# Redesigning a minibinder for a Glaciecola YchJ family protein

The target is a YchJ family protein from unclassified Glaciecola, possibly a single domain of it.

Target sequence: MNQPQNCPCGSQQTFKLCCEPFICGLQVPATAEQLMRSRYSAYATLAYQYIADTYAELPRATLDANTLAAHDKATQWKALEVLQAQGDTVSFKAYYLADGQYYCMHEISQFVKENGQWRYLKGEMQNGAGKLDIGRNSACPCNSGKKFKRCCASA

Starting binder: MKRVDWGLPPQPDKKGDPVYIFYDEETKTLLLVLVYDDGTELEKEVKNVKNGKDLNKAIDEFLEEIDELER

Predicted starting complex, target first:
């Protein structure tokens, strides 16, 4: 049963109208940002084969769907904030819960075209990643405009 | 060694400090970096990481070593 819910990537569109067509193979991302958002949504919806298939050739040789699933199993992705997207480069913050503690992953990611299709090549982790100490009444890190207790904490 | 990642989320140790995972594809070397609250780091290089099983094994081993050090 399809649910009319917002896309995990934070675009303010429904999942069905935003990232799902890419993840299920009905459409191909036209930009590095679309690819990055769809890969985030794939993590959030446990679509690990899509993540594996959209790596550039070299990382794809190491990171298959089973490896990604095992690595991600303790992680609950909560929010994505795209800071800048230009050409083959996307800067973003991703917020996740692991072992009862919230974290931020801040990365500048580089993408490449292989046979005319965008692929994730590599990233550079930025300062400020790590543990988050978020009060329940603080603004949610997803920038929804809601307090943390009424947004990502209530997931 | 360059600190390049492939989008894997940092893994917490038992105390909640993040272990960052970097990979150098040219040398097939994994760099694992524990970062404490004060910004100090504990690093481990693992050579000949050729596949996902090697990668996950190396991460699990480092987390166990950290646990032993922090008892």
């Amino acid at each position: 049963m399809n649910q009319p819910q917002n896309c995990p990537c934070g675009s303010q569109q429904t999942f069905k109208l935003c990232c799902e067509p890419f993840i299920c193979g009905l459409q191909v991302p036209a930009t590095a940002e679309q690819l990055m958002r769809s890969r985030y949504s794939a993590y959030a919806t446990l679509a690990y084969q899509y993540i594996a298939d959209t790596y550039a050739e070299l990382p794809r040789a190491t990171l298959d769907a089973n490896t990604l699933a095992a690595h991600d199993k303790a992680t609950q992705w909560k929010a994505l904030e795209v800071l800048q997207a230009q050409g083959d480069t996307v800067s973003f913050k991703a917020y996740y819960l692991a072992d009862g503690q919230y974290y931020c992953m801040h990365e500048i990611s580089q993408f490449v075209k292989e046979n005319g299709q965008w692929r994730y090549l590599k990233g550079e982790m930025q300062n400020g990643a790590g543990k988050l100490d978020i009060g329940r009444n603080s603004a949610c890190p997803c920038n929804s405009g809601k307090k943390f207790k009424r947004c990502c904490a209530s997931a | 060694m360059k600190r390049v990642d492939w989008g894997l989320p940092p893994q917490p140790d038992k105390k909640g400090d993040p272990v960052y995972i970097f990979y150098d594809e040219e040398t097939k070397t994994l760099l694992l970096v524990l970062v404490y609250d004060d910004g100090t780091e504990l690093e481990k290089e693992v050579k000949n990481v050729k596949n996902g099983k090697d990668l996950n094994k190396a991460i699990d081993e480092f987390l166990e070593e950290i646990d032993e050090l922090e008892r």

Every structure and binding effect described here was computed, not measured.

## Round 1: D to I at position 5, E to W at position 25

These two loop swaps ranked worse than the starting design. I5 removed a negative charge beside target E107, and W25 reached target P59 as well as L58. Binder Q11 lost a hydrogen bond to target H71, but the contacts offered no clear explanation.

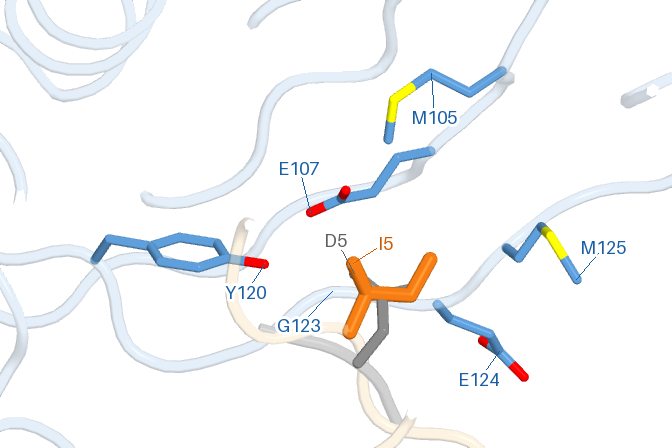
D to I at position 5 near target E107, G123 and M125, with the old side chain gray, the new one orange and target residues blue. These views use one predicted model apiece and draw its polar contacts as dashes; a bond that most other predictions lack is treated as absent in the text.

## Round 2: W to Y at position 6, Y to L at position 20, I to H at position 21

Predicted affinity fell, and the binder docked differently. Loop position 6 left target P59, T62, L63 and K122 for M125 and A129, while strand position 20 moved from that pair to H71. The starting design remained the template.

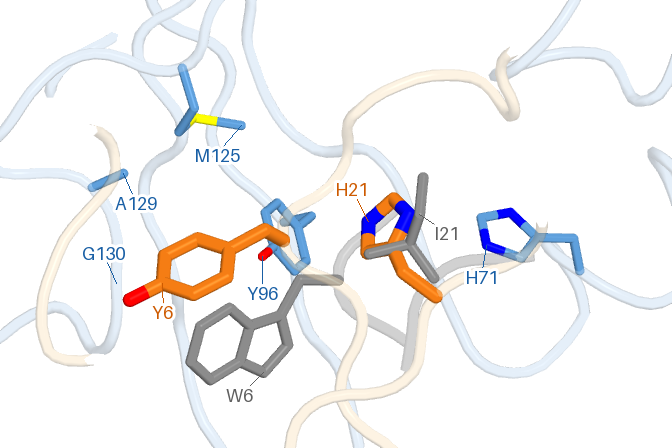
W to Y at position 6 and I to H at position 21 near target H71, M125 and A129, with the old binder laid onto the new pose.

## Round 3: P to S at position 10, I to L at position 59

The pair ranked far lower, and no reliable complex emerged. The binder's P10 had rested against target Y96 and M125, whereas its helix residue I59 only grazed H71. A small, polar serine may have covered that hydrophobic patch poorly.

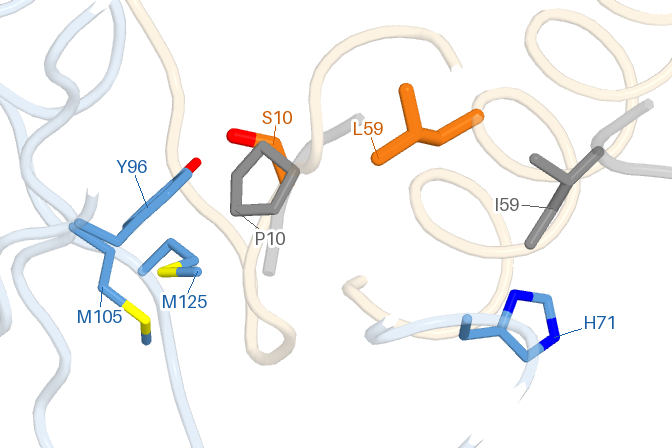
P to S at position 10 and I to L at position 59, with target H71, Y96, M105 and M125.

## Round 4: L to W at position 8, D to E at position 17

Together these swaps were predicted to be severely damaging, leaving the binding mode uncertain. Binder L8 had leaned on target H71, and D17 had formed a salt bridge with target K131. Either tryptophan's bulk or glutamate's extra length could have been responsible.

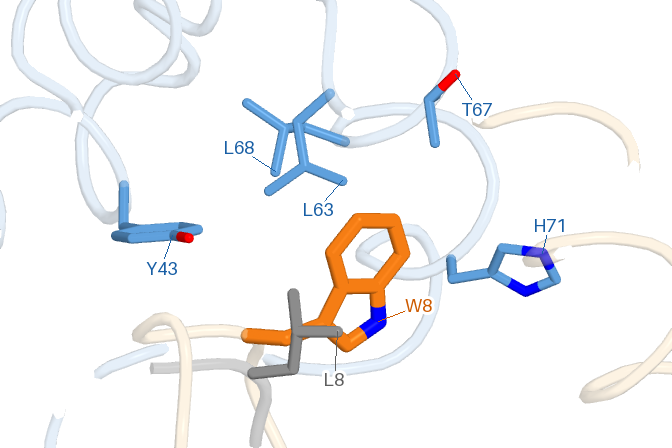
L to W at position 8 among target Y43, L63, L68 and H71.

## Round 5: Y to F at position 20

This strand swap ranked higher and became the template. F20 stayed against target M125 and A129 but gave up tyrosine's hydrogen bond to the A129 backbone, while binder P18 gained contact with target G130. The ring apparently mattered more than the hydroxyl, which can be costly to pull out of water.

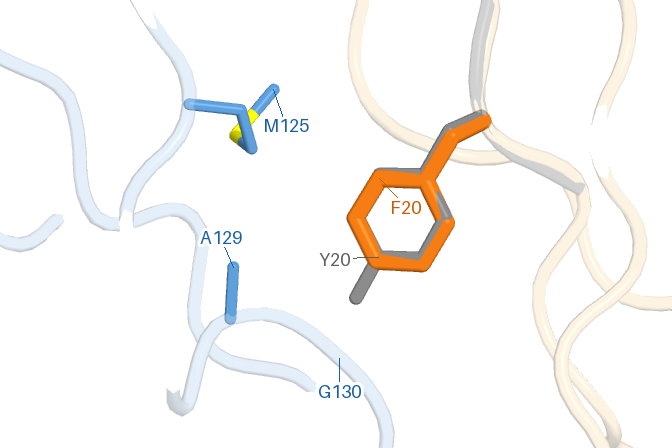
Y to F at position 20 beside target M125, A129 and G130.

## Round 6: L to F at position 8, P to K at position 9, N to T at position 51

Predicted affinity dropped steeply, with no dependable placement of the binder. Its P9 had nestled among target H71, W77 and Y96, an aromatic setting probably ill suited to a flexible, charged lysine. L8 was lost too, while N51 had only brushed target T62.

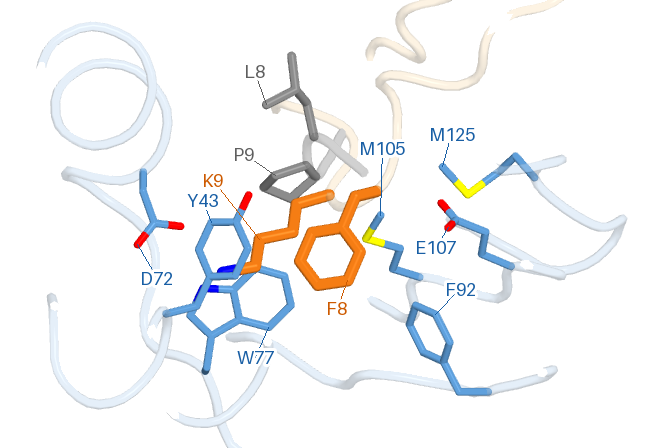
P to K at position 9 and L to F at position 8, laid onto the earlier pose near target Y43, W77 and M105.

## Round 7: W to I at position 6, K to S at position 50

The pair was predicted to strengthen binding and was carried forward. Of tryptophan's contacts, I6 kept only target L63 and the backbone hydrogen bond to Y55, and position 50 stayed peripheral. However, binder G7 gained a hydrogen bond to target Y43, and binder Y23 met target T62. A smaller residue may have let the loop settle closer.

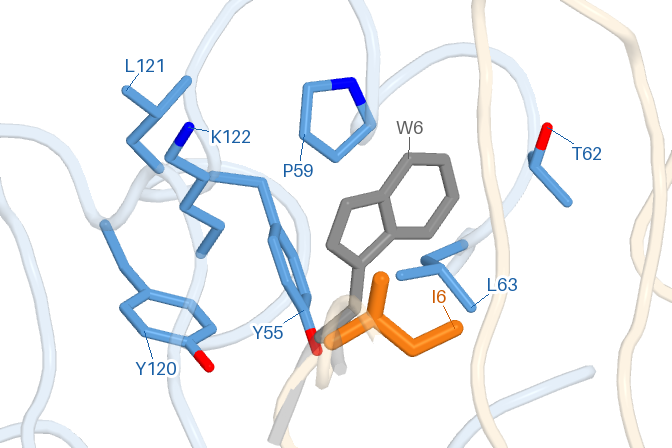
W to I at position 6 near target Y55, P59, L63 and K122.

## Round 8: I to Y at position 6, G to F at position 7, F to I at position 22

This trio ranked far worse, and its docking was unresolved. The binder's G7 backbone had bonded to target Y43 and Y120, and F22 had touched target M125. Two new rings may have crowded the loop, though the swaps could not be separated.

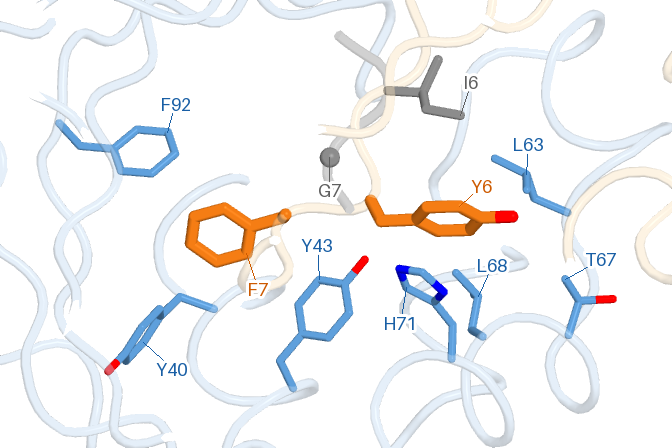
G to F at position 7 and I to Y at position 6, with target Y40, Y43, L63 and H71.

## Round 9: K to A at position 53, L to F at position 55

These helix swaps were predicted to weaken binding. F55 pressed against target L63 and T67, and A53 made no lasting contact. Binder N56 lost its hydrogen bond to the target's T67 backbone, perhaps because the larger ring nudged the helix.

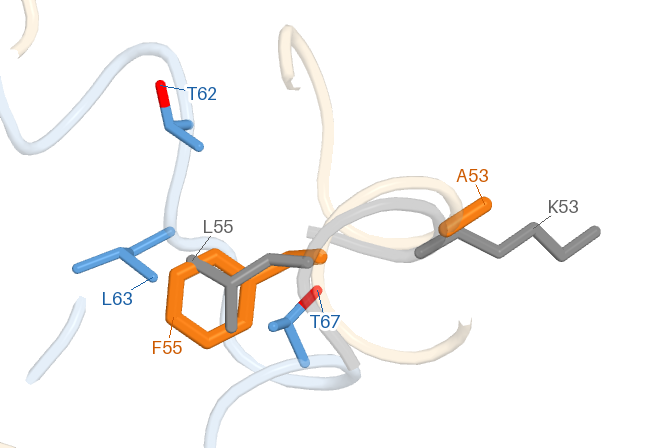
L to F at position 55 and K to A at position 53, with target T62, L63 and T67.

## Round 10: L to E at position 8, N to R at position 56

The variant ranked much lower and yielded no trustworthy complex. Both swaps brought charge to contact sites: a greasy side chain against target H71 and a neutral hydrogen-bond partner for target T67. Burying either charge could have been costly.

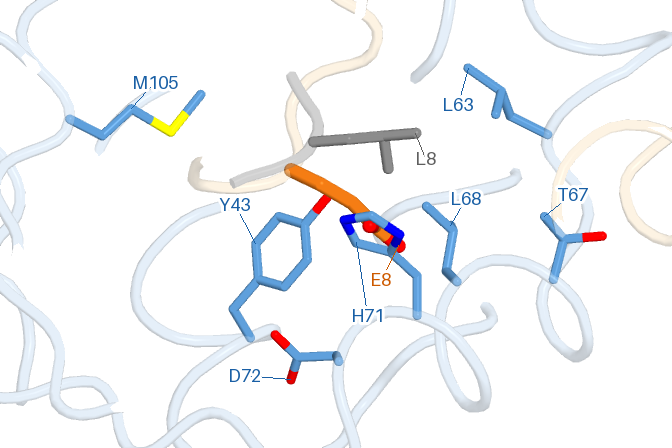
L to E at position 8, laid onto the earlier pose near target L68, H71 and D72.

## Round 11: N to Q at position 51, I to Y at position 59

Predicted affinity fell, and the binder took another orientation. Its Q51 landed on target A129, and Y59 found no consistent partner. The original residues had only skimmed target T62 and H71, so their contacts did not explain the move.

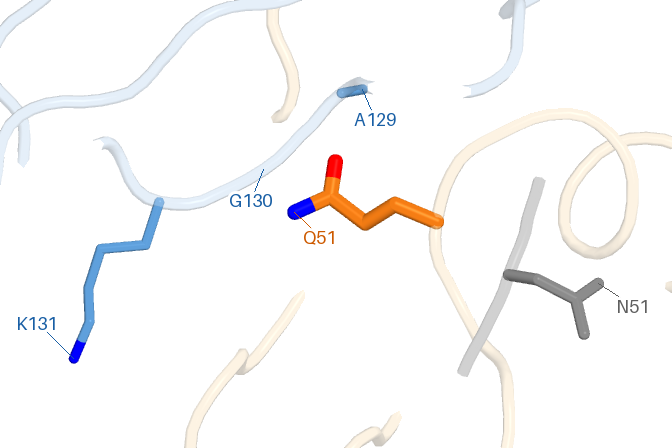
N to Q at position 51 near target A129, G130 and K131, with the old binder laid onto the new pose.

## Round 12: G to A at position 16

One added methyl group was predicted to be highly damaging, and left the binder's position in doubt. The G16 backbone had hydrogen-bonded to target Y103. Alanine probably either lacked room or could not adopt glycine's backbone angles.

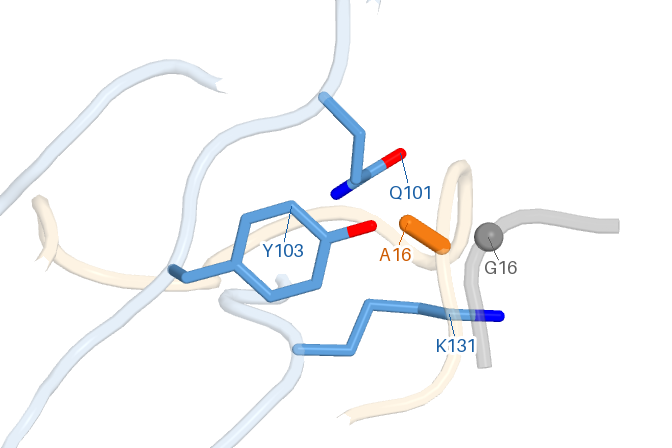
G to A at position 16, laid onto the earlier pose beside target Q101, Y103 and K131.

## Round 13: I to W at position 6, D to N at position 17

This combination ranked far worse, and the binder shifted. Its neutral N17 lost the salt bridge to target K131, and W6 sat loosely near target Y96 and M105. Earlier templates had accommodated W6, which cast suspicion on the lost charge without proving it responsible.

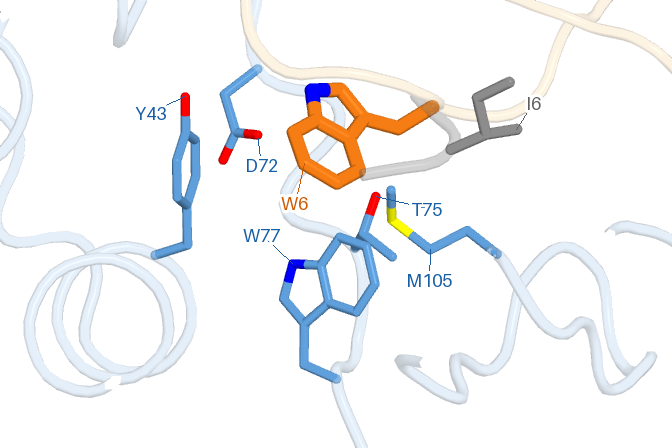
I to W at position 6 near target Y43, W77 and M105, with the old binder laid onto the new pose.

## Round 14: L to V at position 8

Predicted affinity fell sharply with this single swap. V8 no longer reached target H71, binder P9 lost its hold on that histidine, and binder G7 lost its bond to target Y120. New contacts elsewhere did not compensate. Leucine's length and shape seemed to keep the whole loop seated.

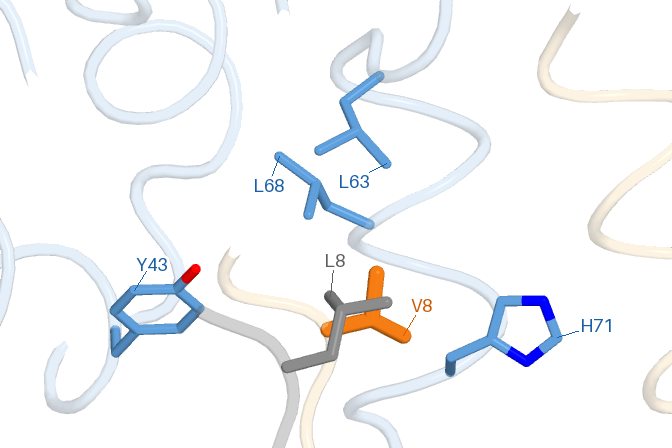
L to V at position 8 among target Y43, L63, L68 and H71.

## Round 15: D to S at position 5, Q to K at position 11

These swaps ranked better and replaced the round 7 template. S5 hydrogen-bonded to target E107, where aspartate had placed a like charge, and kept its backbone bonds to Y120 and G123. Binder K11 still lay against target H71 but lost a side-chain hydrogen bond. Turning repulsion into a bond plausibly helped, although round 1 had also removed that charge without an overall gain.

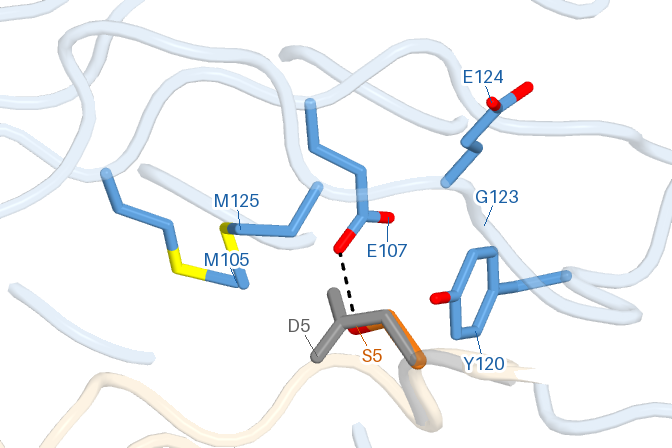
D to S at position 5 beside target E107, Y120 and G123.

## Round 16: I to P at position 6, P to M at position 10, E to F at position 25

The three loop swaps were predicted to be advantageous and were kept. P6 left target L63 but retained the backbone bond to Y55. M10 covered target Y96 and G130 in addition to M105. F25 spanned target L58 and P59, as W25 had in the lower-ranked round 1. Broader hydrophobic contact may have helped, but no swap could be credited alone.

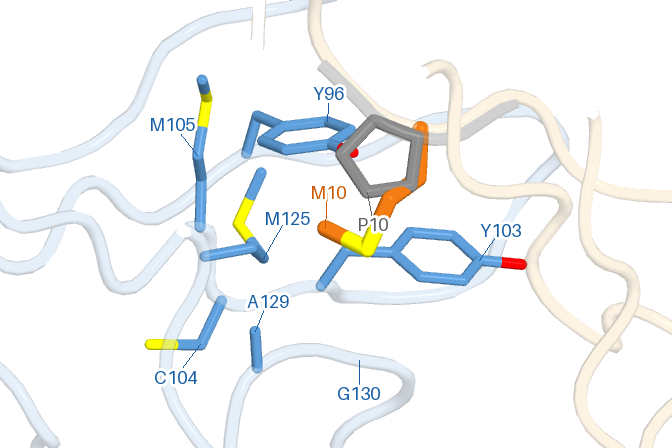
P to M at position 10 among target Y96, M105, M125 and G130.

## The final design

The round 16 design was the best overall and ranked far above the start, with a confidently predicted interface.

Final binder: MKRVSPGLPMKPDKKGDPVFIFYDFETKTLLLVLVYDDGTELEKEVKNVSNGKDLNKAIDEFLEEIDELER

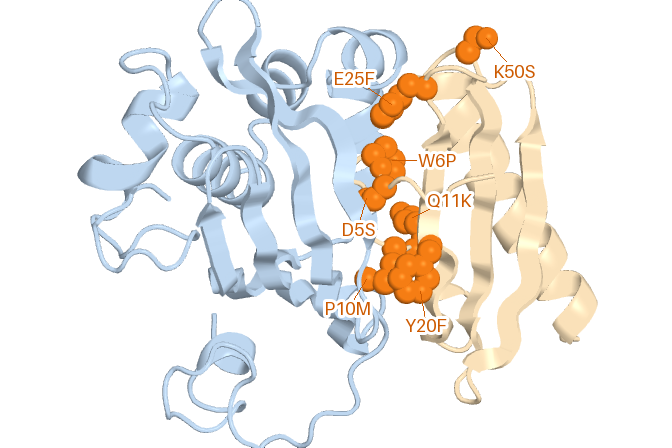
The final complex, with the target pale blue, the binder pale orange and side chains that differ from the start as orange spheres.

## What this target wants

The predictions favor a binder loop at positions 5 to 10 whose backbone bonds to target Y43, Y55, H71, Y96, Y120 and G123. The clearest side-chain preferences, each tested alone, were leucine over valine at binder position 8, glycine over alanine at 16, and phenylalanine over tyrosine at 20.

Combined swaps more tentatively favor a small hydrogen-bond donor at 5 facing target E107, a compact nonpolar residue at 6, and hydrophobic side chains at 10 and 25. They also support keeping binder G7 and P9, D17 for its salt bridge to target K131, and N56 for its bond to target T67. The computed rankings argue against rings or charge at position 8, bulk at 7, and disturbing the loop's fit around target H71.